Nanobody edits against a DUF4242 domain-containing protein

The target is a DUF4242 domain-containing protein from Candidatus Pelagibacterales.

Target sequence: MKNYMVTHTFKSKEAKAKMIEVTGSMSMEDMTKAMTSENAKCQMSWSTPGDNLTMYCWWKGTDPDAINKQLESMNDFYEPHKFVECTDDIIDFNA

Starting nanobody, numbered sequentially along the chain: DVQLQASGGGSVQAGGSLRLSCVASQNISDFYELGWYRQVPGSQRERVALILGKFISAAGSVEGRFTISRDNAKNSIYLQMNNLKPEDSAVYYCRARDDDDYWGQGTQVTVSS

In silico complex, binder last:
């Protein structure tokens, strides 16, 4: 499992609004299941405010294809994701 | 291990209706996603309808004609297919997702002109 900083970009304001509706209909347990598999696991997710179409997520995954597969039911709402592989050297200033 | 058993396929004339059923071996409330997909030989499997949490959607090509539903008491997922067209002919697969990804064996739908 490698660390990835992943940029998710919604295709439009309408796509962002639909994803908010989808996720708002899901329990936290169901959302966790949707973001977790043997080969891909979302660690943290940051949304941007308003009409900004970008989300930033920290993923652990075997490769970008595993993360894309994990998100396949949601990928119609996004442009192709951008992946930056990161090291395991995570500094948590609040630990 | 989760097993999904799909049924209800068959041959029907254009304009007809079919109801597909999919029975799960465990409680379907355990899955965050339930869906129906279809595949024509030589093509990729395509999503037809899904339930994501409480959100329900259908592909544009079948919107207004196909309806996905669930019956938790029977551990069953349904696809009601109305006003069938020849282009709806395919193998239909049910799908359930939790931490893992489960597929039914498929059921053939054939719509004749």
């Amino acid at each position: 499992m490698k660390n990835y900083m992943v940029t998710h970009t919604f295709k439009s304001k309408e796509a962002k609004a639909k994803m908010i509706e989808v996720t708002g209909s899901m329990s936290m347990e169901d959302m966790t299941k949707a973001m977790t598999s043997e080969n891909a696991k979302c660690q943290m997710s940051w949304s941007t405010p308003g009409d900004n179409l970008t989300m930033y997520c920290w993923w652990k995954g075997t490769d970008p294809d595993a993360i894309n597969k994990q998100l396949e039911s949601m990928n119609d709402f996004y442009e192709p994701h951008k992946f930056v592989e990161c090291t395991d050297d995570i500094i948590d200033f609040n630990a | 291990d989760v097993q999904l058993q799909a049924s209800g396929g068959g041959s029907v004339q254009a304009g007809g209706s079919l109801r597909l059923s999919c029975v799960a071996s465990q409680n379907i409330s355990d899955f965050y996603e339930l869906g129906w997909y279809r595949q024509v030989p030589g093509s990729q499997r395509e999503r037809v309808a899904l339930i994501l949490g409480k959100f329900i959607s259908a592909a544009g090509s079948v919107e207004g004609r196909f309806t996905i539903s669930r019956d938790n008491a029977k551990n069953s997922i349904y696809l009601q297919m109305n006003n069938l067209k020849p282009e709806d002919s395919a193998v239909y697969y049910c799908r359930a997702r939790d931490d893992d990804d489960y597929w039914g064996q498929g059921t053939q739908v054939t719509v004749s002109s």

All structures and binding effects described here come from computation, not measurement.

The first candidate, D99T, is predicted to improve binding. Asp99, in the binder's CDR3, only grazes target Lys33, Thr36 and Ser37, whereas Thr99 rests against Lys33 and Thr36. Threonine has a methyl group and no charge to keep hydrated, which probably lets it sit closer to this surface. D99T enters the parent sequence, the best design so far and the basis for further edits.

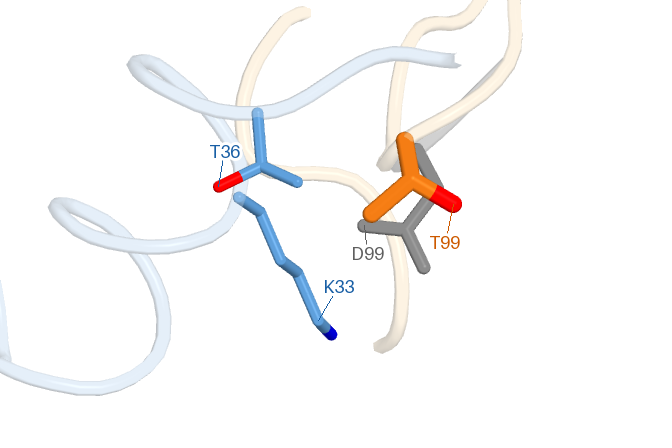
D99T beside target Lys33 and Thr36, with the old side chain gray, the new one orange and target residues blue. These views use one predicted model apiece and draw its polar contacts as dashes; the text follows the consensus of the predictions, so the two can differ.

The combination of D30E, F55Y and D101P compromises predicted affinity. Binder residue 30, in CDR1, keeps its backbone hydrogen bond to target Lys33, and the CDR2 ring at 55 still meets target Lys18 and Val22. In CDR3, Pro101 gives up a faint contact with target Lys69, and Thr99 loses target Lys33. Proline may distort the loop, but the edits cannot be separated.

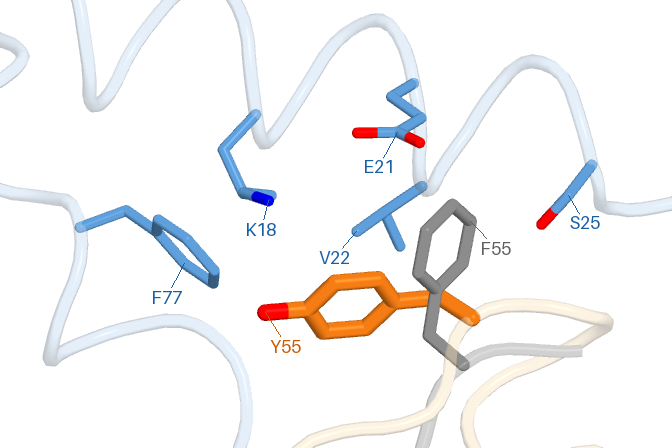
F55Y with target Lys18, Glu21, Val22, Ser25 and Phe77.

The computed binding call for R95K is a loss. Either side chain at this CDR3 position forms a salt bridge with target Glu72, so the contacts alone do not explain the result. Arginine's broad guanidinium group may hold the carboxylate better than lysine's amine. The parent sequence keeps Arg95.

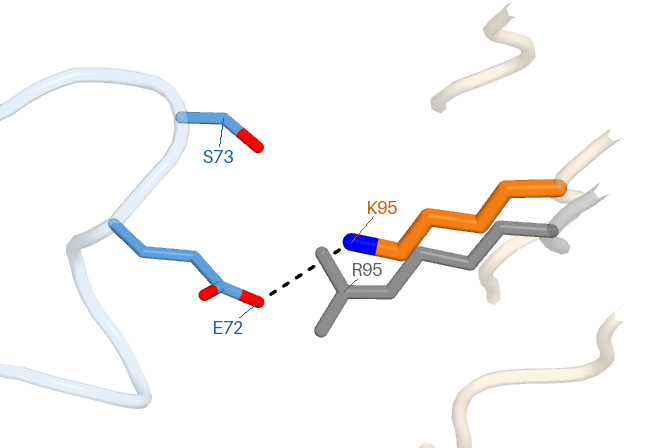
R95K with target Glu72 and Ser73.

When I56A and S57F are applied, contact with the target should strengthen. Both lie in CDR2, and position 56 makes no lasting contact before or after. Ser57 makes none either, but Phe57 reaches target Lys18, Val22 and Phe77. Covering this largely nonpolar helical patch with a ring is a plausible source of the gain, although Ala56 may contribute. Both edits carry forward.

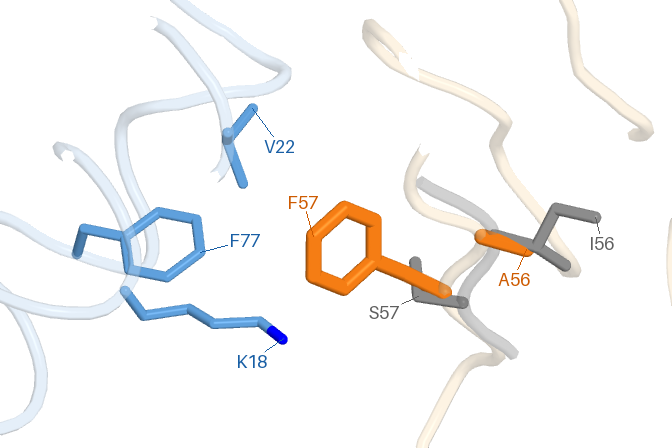
S57F and I56A with target Lys18, Val22 and Phe77.

F31L, L50I and F55Y together are predicted to weaken binding greatly. In the parent sequence, Phe31 of CDR1 has no stable target contact, Leu50 of CDR2 touches target Ser73, and Phe55 covers target Lys18, Glu21, Val22 and Ser25. The candidate cannot be placed reliably on the target, so its contacts offer no explanation. It is dropped.

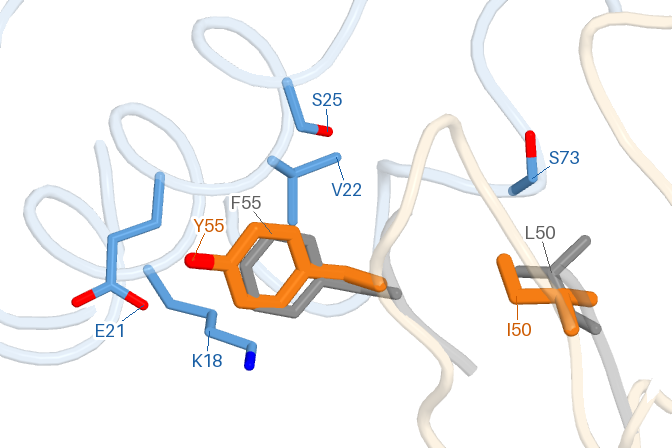
F55Y and L50I with target Lys18, Glu21, Val22, Ser25 and Ser73.

The combination of Y32V, K54N and R97Y severely compromises predicted affinity. The parent's Tyr32, in CDR1, nestles against target Met26, Asp30, Lys33 and Ala34. Its Lys54, in CDR2, leans on target Ser25 and makes a backbone hydrogen bond to it, while Arg97, in CDR3, engages target Glu72 and the Gln70 backbone. No dependable complex emerges, perhaps because all three loops are disturbed at once.

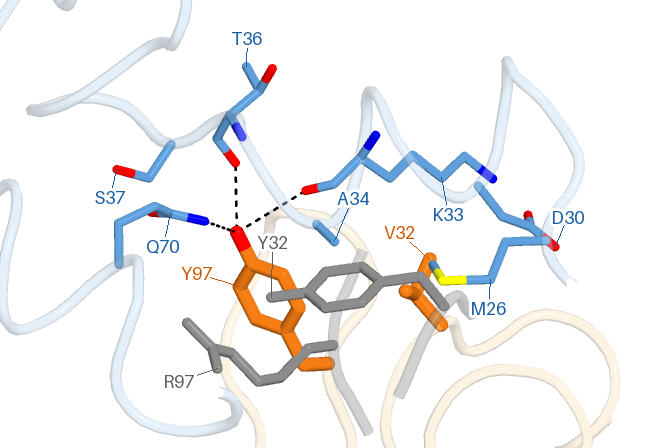
Y32V and R97Y with target Met26, Asp30, Lys33, Ala34 and Gln70.

The computed call for A56I with F57Y is a loss. Binder position 56 still has no firm contact, but Tyr57 leaves target Lys18, Val22 and Phe77 and merely brushes Asp76. Binder Phe55 also loses target Glu21 and Ser25, and Arg97 loses its salt bridge to target Glu72. The added hydroxyl may suit the nonpolar patch poorly, or Ile56 may shift the loop.

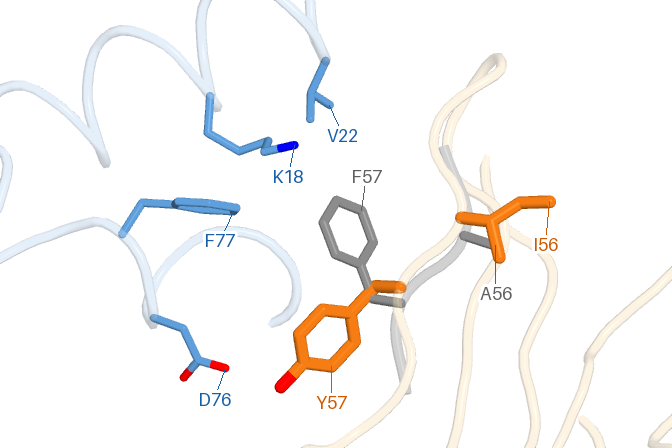
F57Y and A56I with target Lys18, Val22, Asp76 and Phe77.

When Y32F, K54G and D98N are applied, contact with the target should weaken sharply. The edits remove Tyr32's hydroxyl, the side chain lying against target Ser25, and a CDR3 charge that skims target Lys33. The binding arrangement becomes uncertain. Keeping a ring at 32 is not enough here, though glycine's flexibility could be responsible.

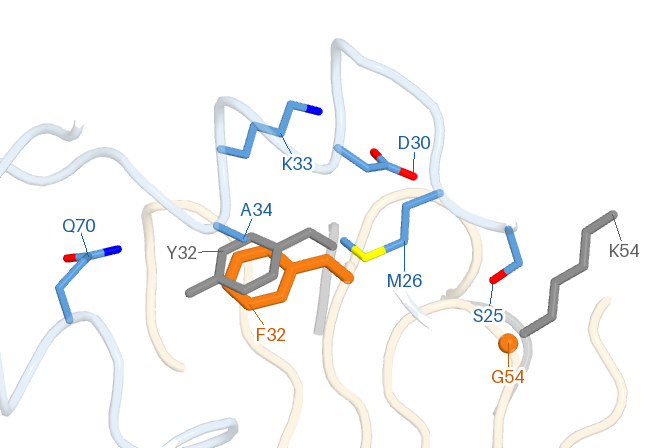
Y32F and K54G with target Ser25, Met26, Asp30, Lys33 and Ala34.

E33Y, F55Q and R95H together are predicted to weaken binding greatly. In CDR1, Tyr33 touches target Ser73 without Glu33's hydrogen bond. Gln55 retains only target Glu21 and Val22, and the shorter, mostly neutral His95 loses the salt bridge to target Glu72. Binder Leu52 trades target Met26 for Ser73, and Thr99 leaves target Lys33. These polar and nonpolar losses probably add up.

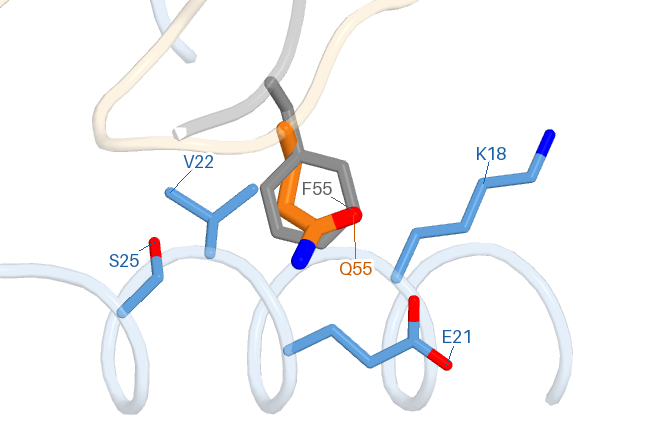
F55Q with target Lys18, Glu21, Val22 and Ser25.

The pairing of Y32E and G53E severely compromises predicted affinity, leaving no trustworthy model of the complex. The parent's Gly53, in CDR2, lies just within reach of target Ser25 and Met26, where a side chain might crowd them. Glu32 replaces a ring with negative charge near target Asp30, which could be repulsive.

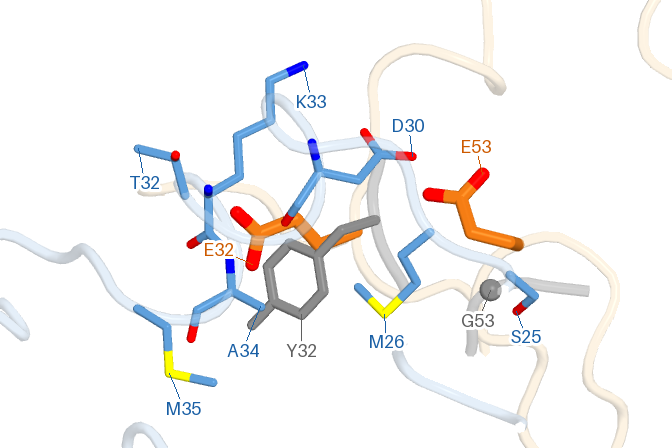
Y32E and G53E, laid onto the parent's pose, with target Ser25, Met26, Asp30, Lys33 and Ala34.

The computed call for S29D, A58Y and D100G is a gain. Asp29, in CDR1, makes a glancing contact with target Asp30 that serine lacked, hardly an obvious benefit between like charges. Binder positions 58 and 100 have no persistent target contact before or after. The contacts do not explain the gain, and all three edits join the parent sequence.

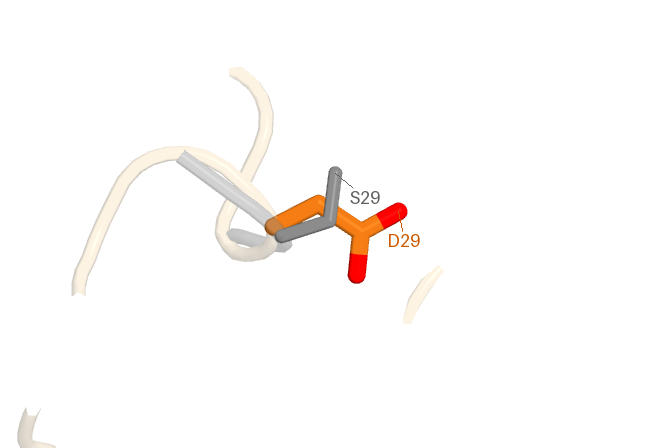
S29D, with no target residue close enough to be drawn.

When Y32R, R95I and R97P are applied, contact with the target should weaken sharply. The edits remove Tyr32's ring, the charge pairing with target Glu72, and the side chain now donating hydrogen bonds to the backbone of target Lys69 and Gln70. Isoleucine and proline cannot supply these polar interactions, which may be why no reliable placement is found.

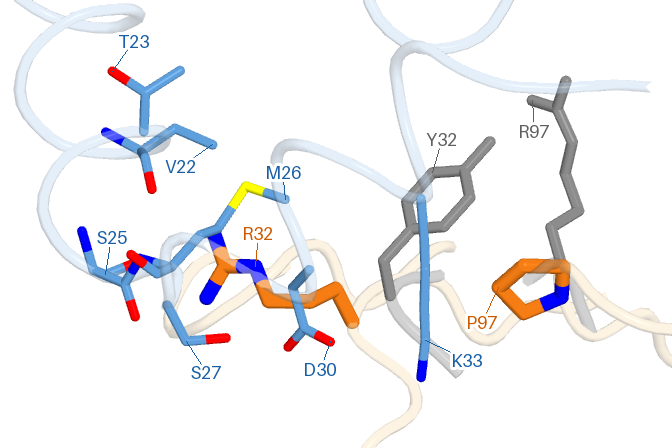
Y32R and R97P, laid onto the parent's pose, with target Val22, Ser25, Met26, Asp30 and Lys33.

Y32N, G53K and R97K together are predicted to weaken binding greatly, and the complex is too uncertain to show new contacts. Asparagine offers less surface than tyrosine, and Lys53 adds bulk near target Ser25 and Met26. Lys97 preserves charge but may not reproduce arginine's hydrogen bonds to the target backbone. Any of these could matter.

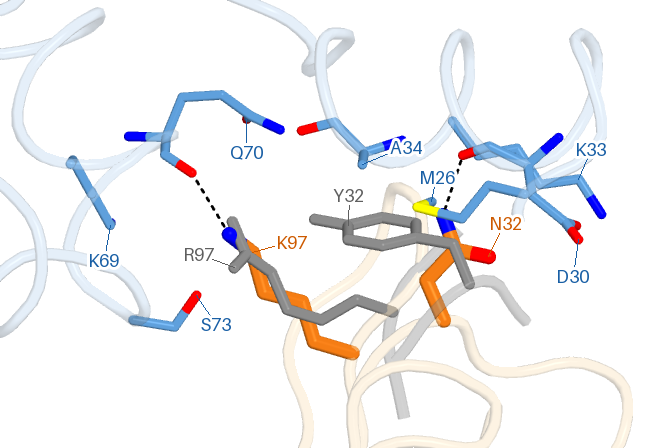
Y32N and R97K with target Met26, Asp30, Lys33, Ala34, Lys69 and Gln70.

The combination of L52I, F55H and T99V compromises predicted affinity. In CDR2, Ile52 retains leucine's hydrophobic contacts with target Val22, Met26 and Met74. The smaller, more polar His55 loses target Lys18 and Ser25, while Val99, lacking threonine's hydroxyl, loses target Thr36. Reduced coverage is a likely explanation.

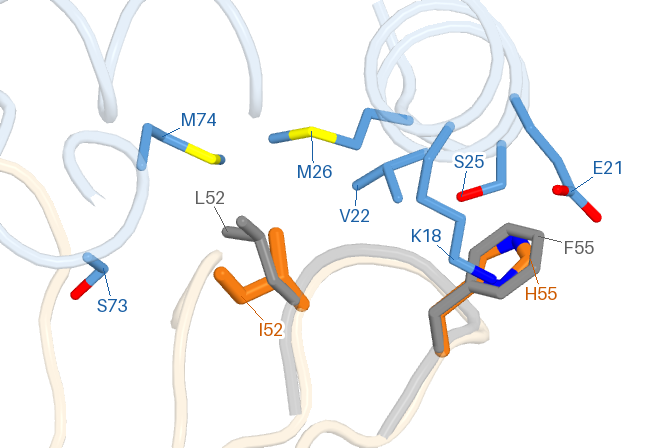
F55H and L52I with target Lys18, Glu21, Val22, Ser25, Met26 and Met74.

The computed call for E33L with K54L is a large loss, with no well-defined complex. Leu33 cannot make glutamate's hydrogen bond to target Ser73. Leu54 could in principle keep the backbone bond to target Ser25, but its branched side chain may fit differently. Neither edit is kept.

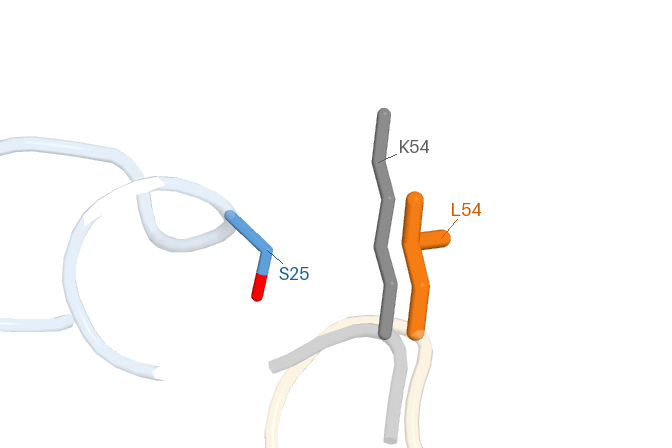
K54L, laid onto the parent's pose, with target Ser25.

When L52W, K54R and T99D are applied, contact with the target should weaken sharply. Trp52 keeps leucine's partners and adds target Ala34, while binder Arg47 gains a hydrogen bond to the target Ser73 backbone and Leu50 reaches target Met74. However, Arg54 loses the bond to target Ser25, and Asp99 again makes only faint contacts. Binder Tyr32 loses target Met26, and Phe55 loses target Lys18. The bulky tryptophan may gain contacts at its neighbors' expense.

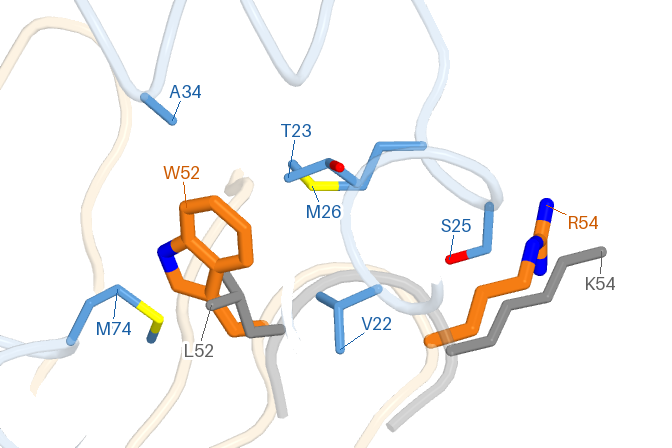
L52W and K54R with target Val22, Ser25, Met26, Ala34 and Met74.

D101F is predicted to weaken binding. Phe101 lies against target Lys69, which aspartate only grazes, but binder Leu50 loses target Ser73. The ring may shift the binder or forfeit a weak attraction to the lysine. An added contact need not mean a better interface, and Asp101 stays.

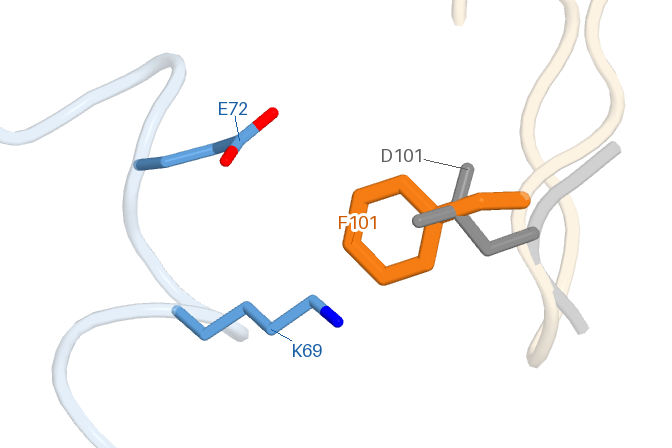
D101F with target Lys69 and Glu72.

The D29E mutation largely spares predicted affinity. Both acidic side chains just skim target Asp30, so the extra length seems to matter little at this peripheral position. The parent sequence keeps Asp29.

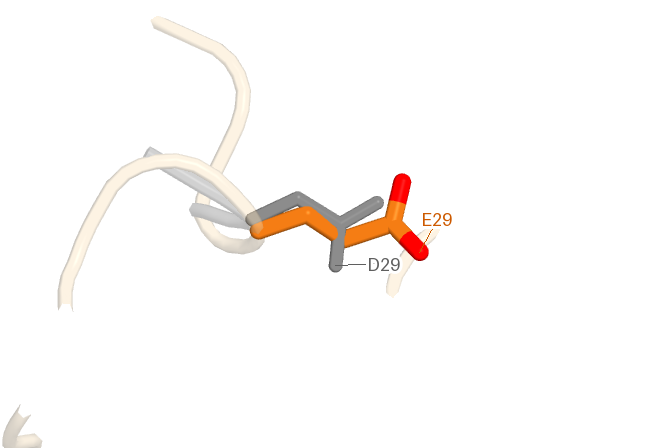
D29E, with no target residue near enough to be shown.

The computed call for E33D with F57Y is a loss. Asp33 preserves the hydrogen bond to target Ser73. Tyr57 keeps target Val22 and Phe77, but both it and Phe55 lose target Lys18. This again suggests a preference for phenylalanine at 57, though the shorter acid at 33 may share responsibility.

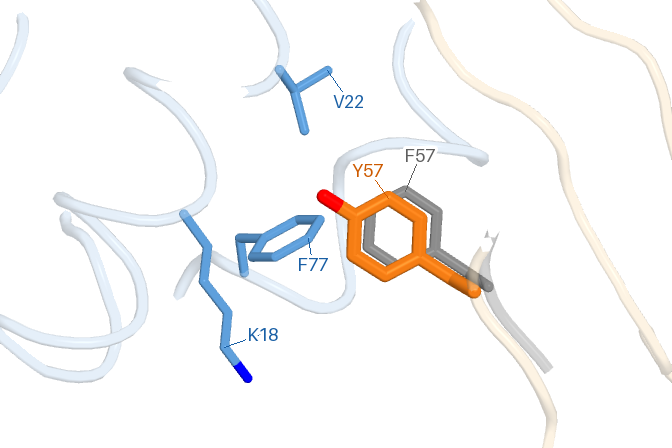
F57Y with target Lys18, Val22 and Phe77.

The best design overall carries S29D, I56A, S57F, A58Y, D99T and D100G. It is predicted to bind far better than the starting nanobody, with moderate confidence in the modelled interface.

Final sequence: DVQLQASGGGSVQAGGSLRLSCVASQNIDDFYELGWYRQVPGSQRERVALILGKFAFYAGSVEGRFTISRDNAKNSIYLQMNNLKPEDSAVYYCRARDTGDYWGQGTQVTVSS

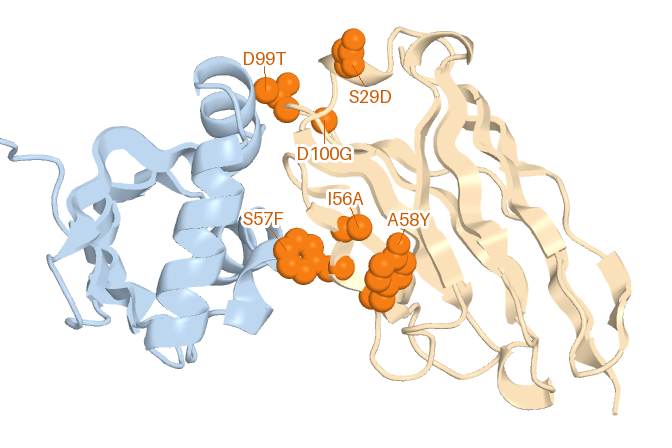
The final complex, with the target pale blue, the binder pale orange and side chains that differ from the start as orange spheres.

The predictions favor a hydrophobic CDR2 face: Leu52 against target Val22, Met26 and Met74, with Phe55 and Phe57 covering the patch around target Lys18, Val22 and Phe77. They also favor Tyr32 between target Met26, Asp30, Lys33 and Ala34, and a small, neutral threonine at 99 beside target Lys33 and Thr36. Leu50 rests on target Ser73, while Gly53 and Lys54 follow the surface at target Ser25.

Polar partners complete the modelled interface. Binder Arg95 pairs with target Glu72, framework Arg47 with target Asp76, Glu33 with target Ser73, and Arg97 with the backbone of target Lys69 and Gln70. The backbone of binder Asp30 bonds to target Lys33.

The single edits argue against lysine at 95, aspartate at 99 and phenylalanine at 101, while position 29 accepts either acid. The predictions also discourage more polar side chains at 55 and 57, added bulk at 52 and 53, and replacing Tyr32, Glu33, Lys54 or Arg97, although that evidence comes from combined edits and is less certain for any one position.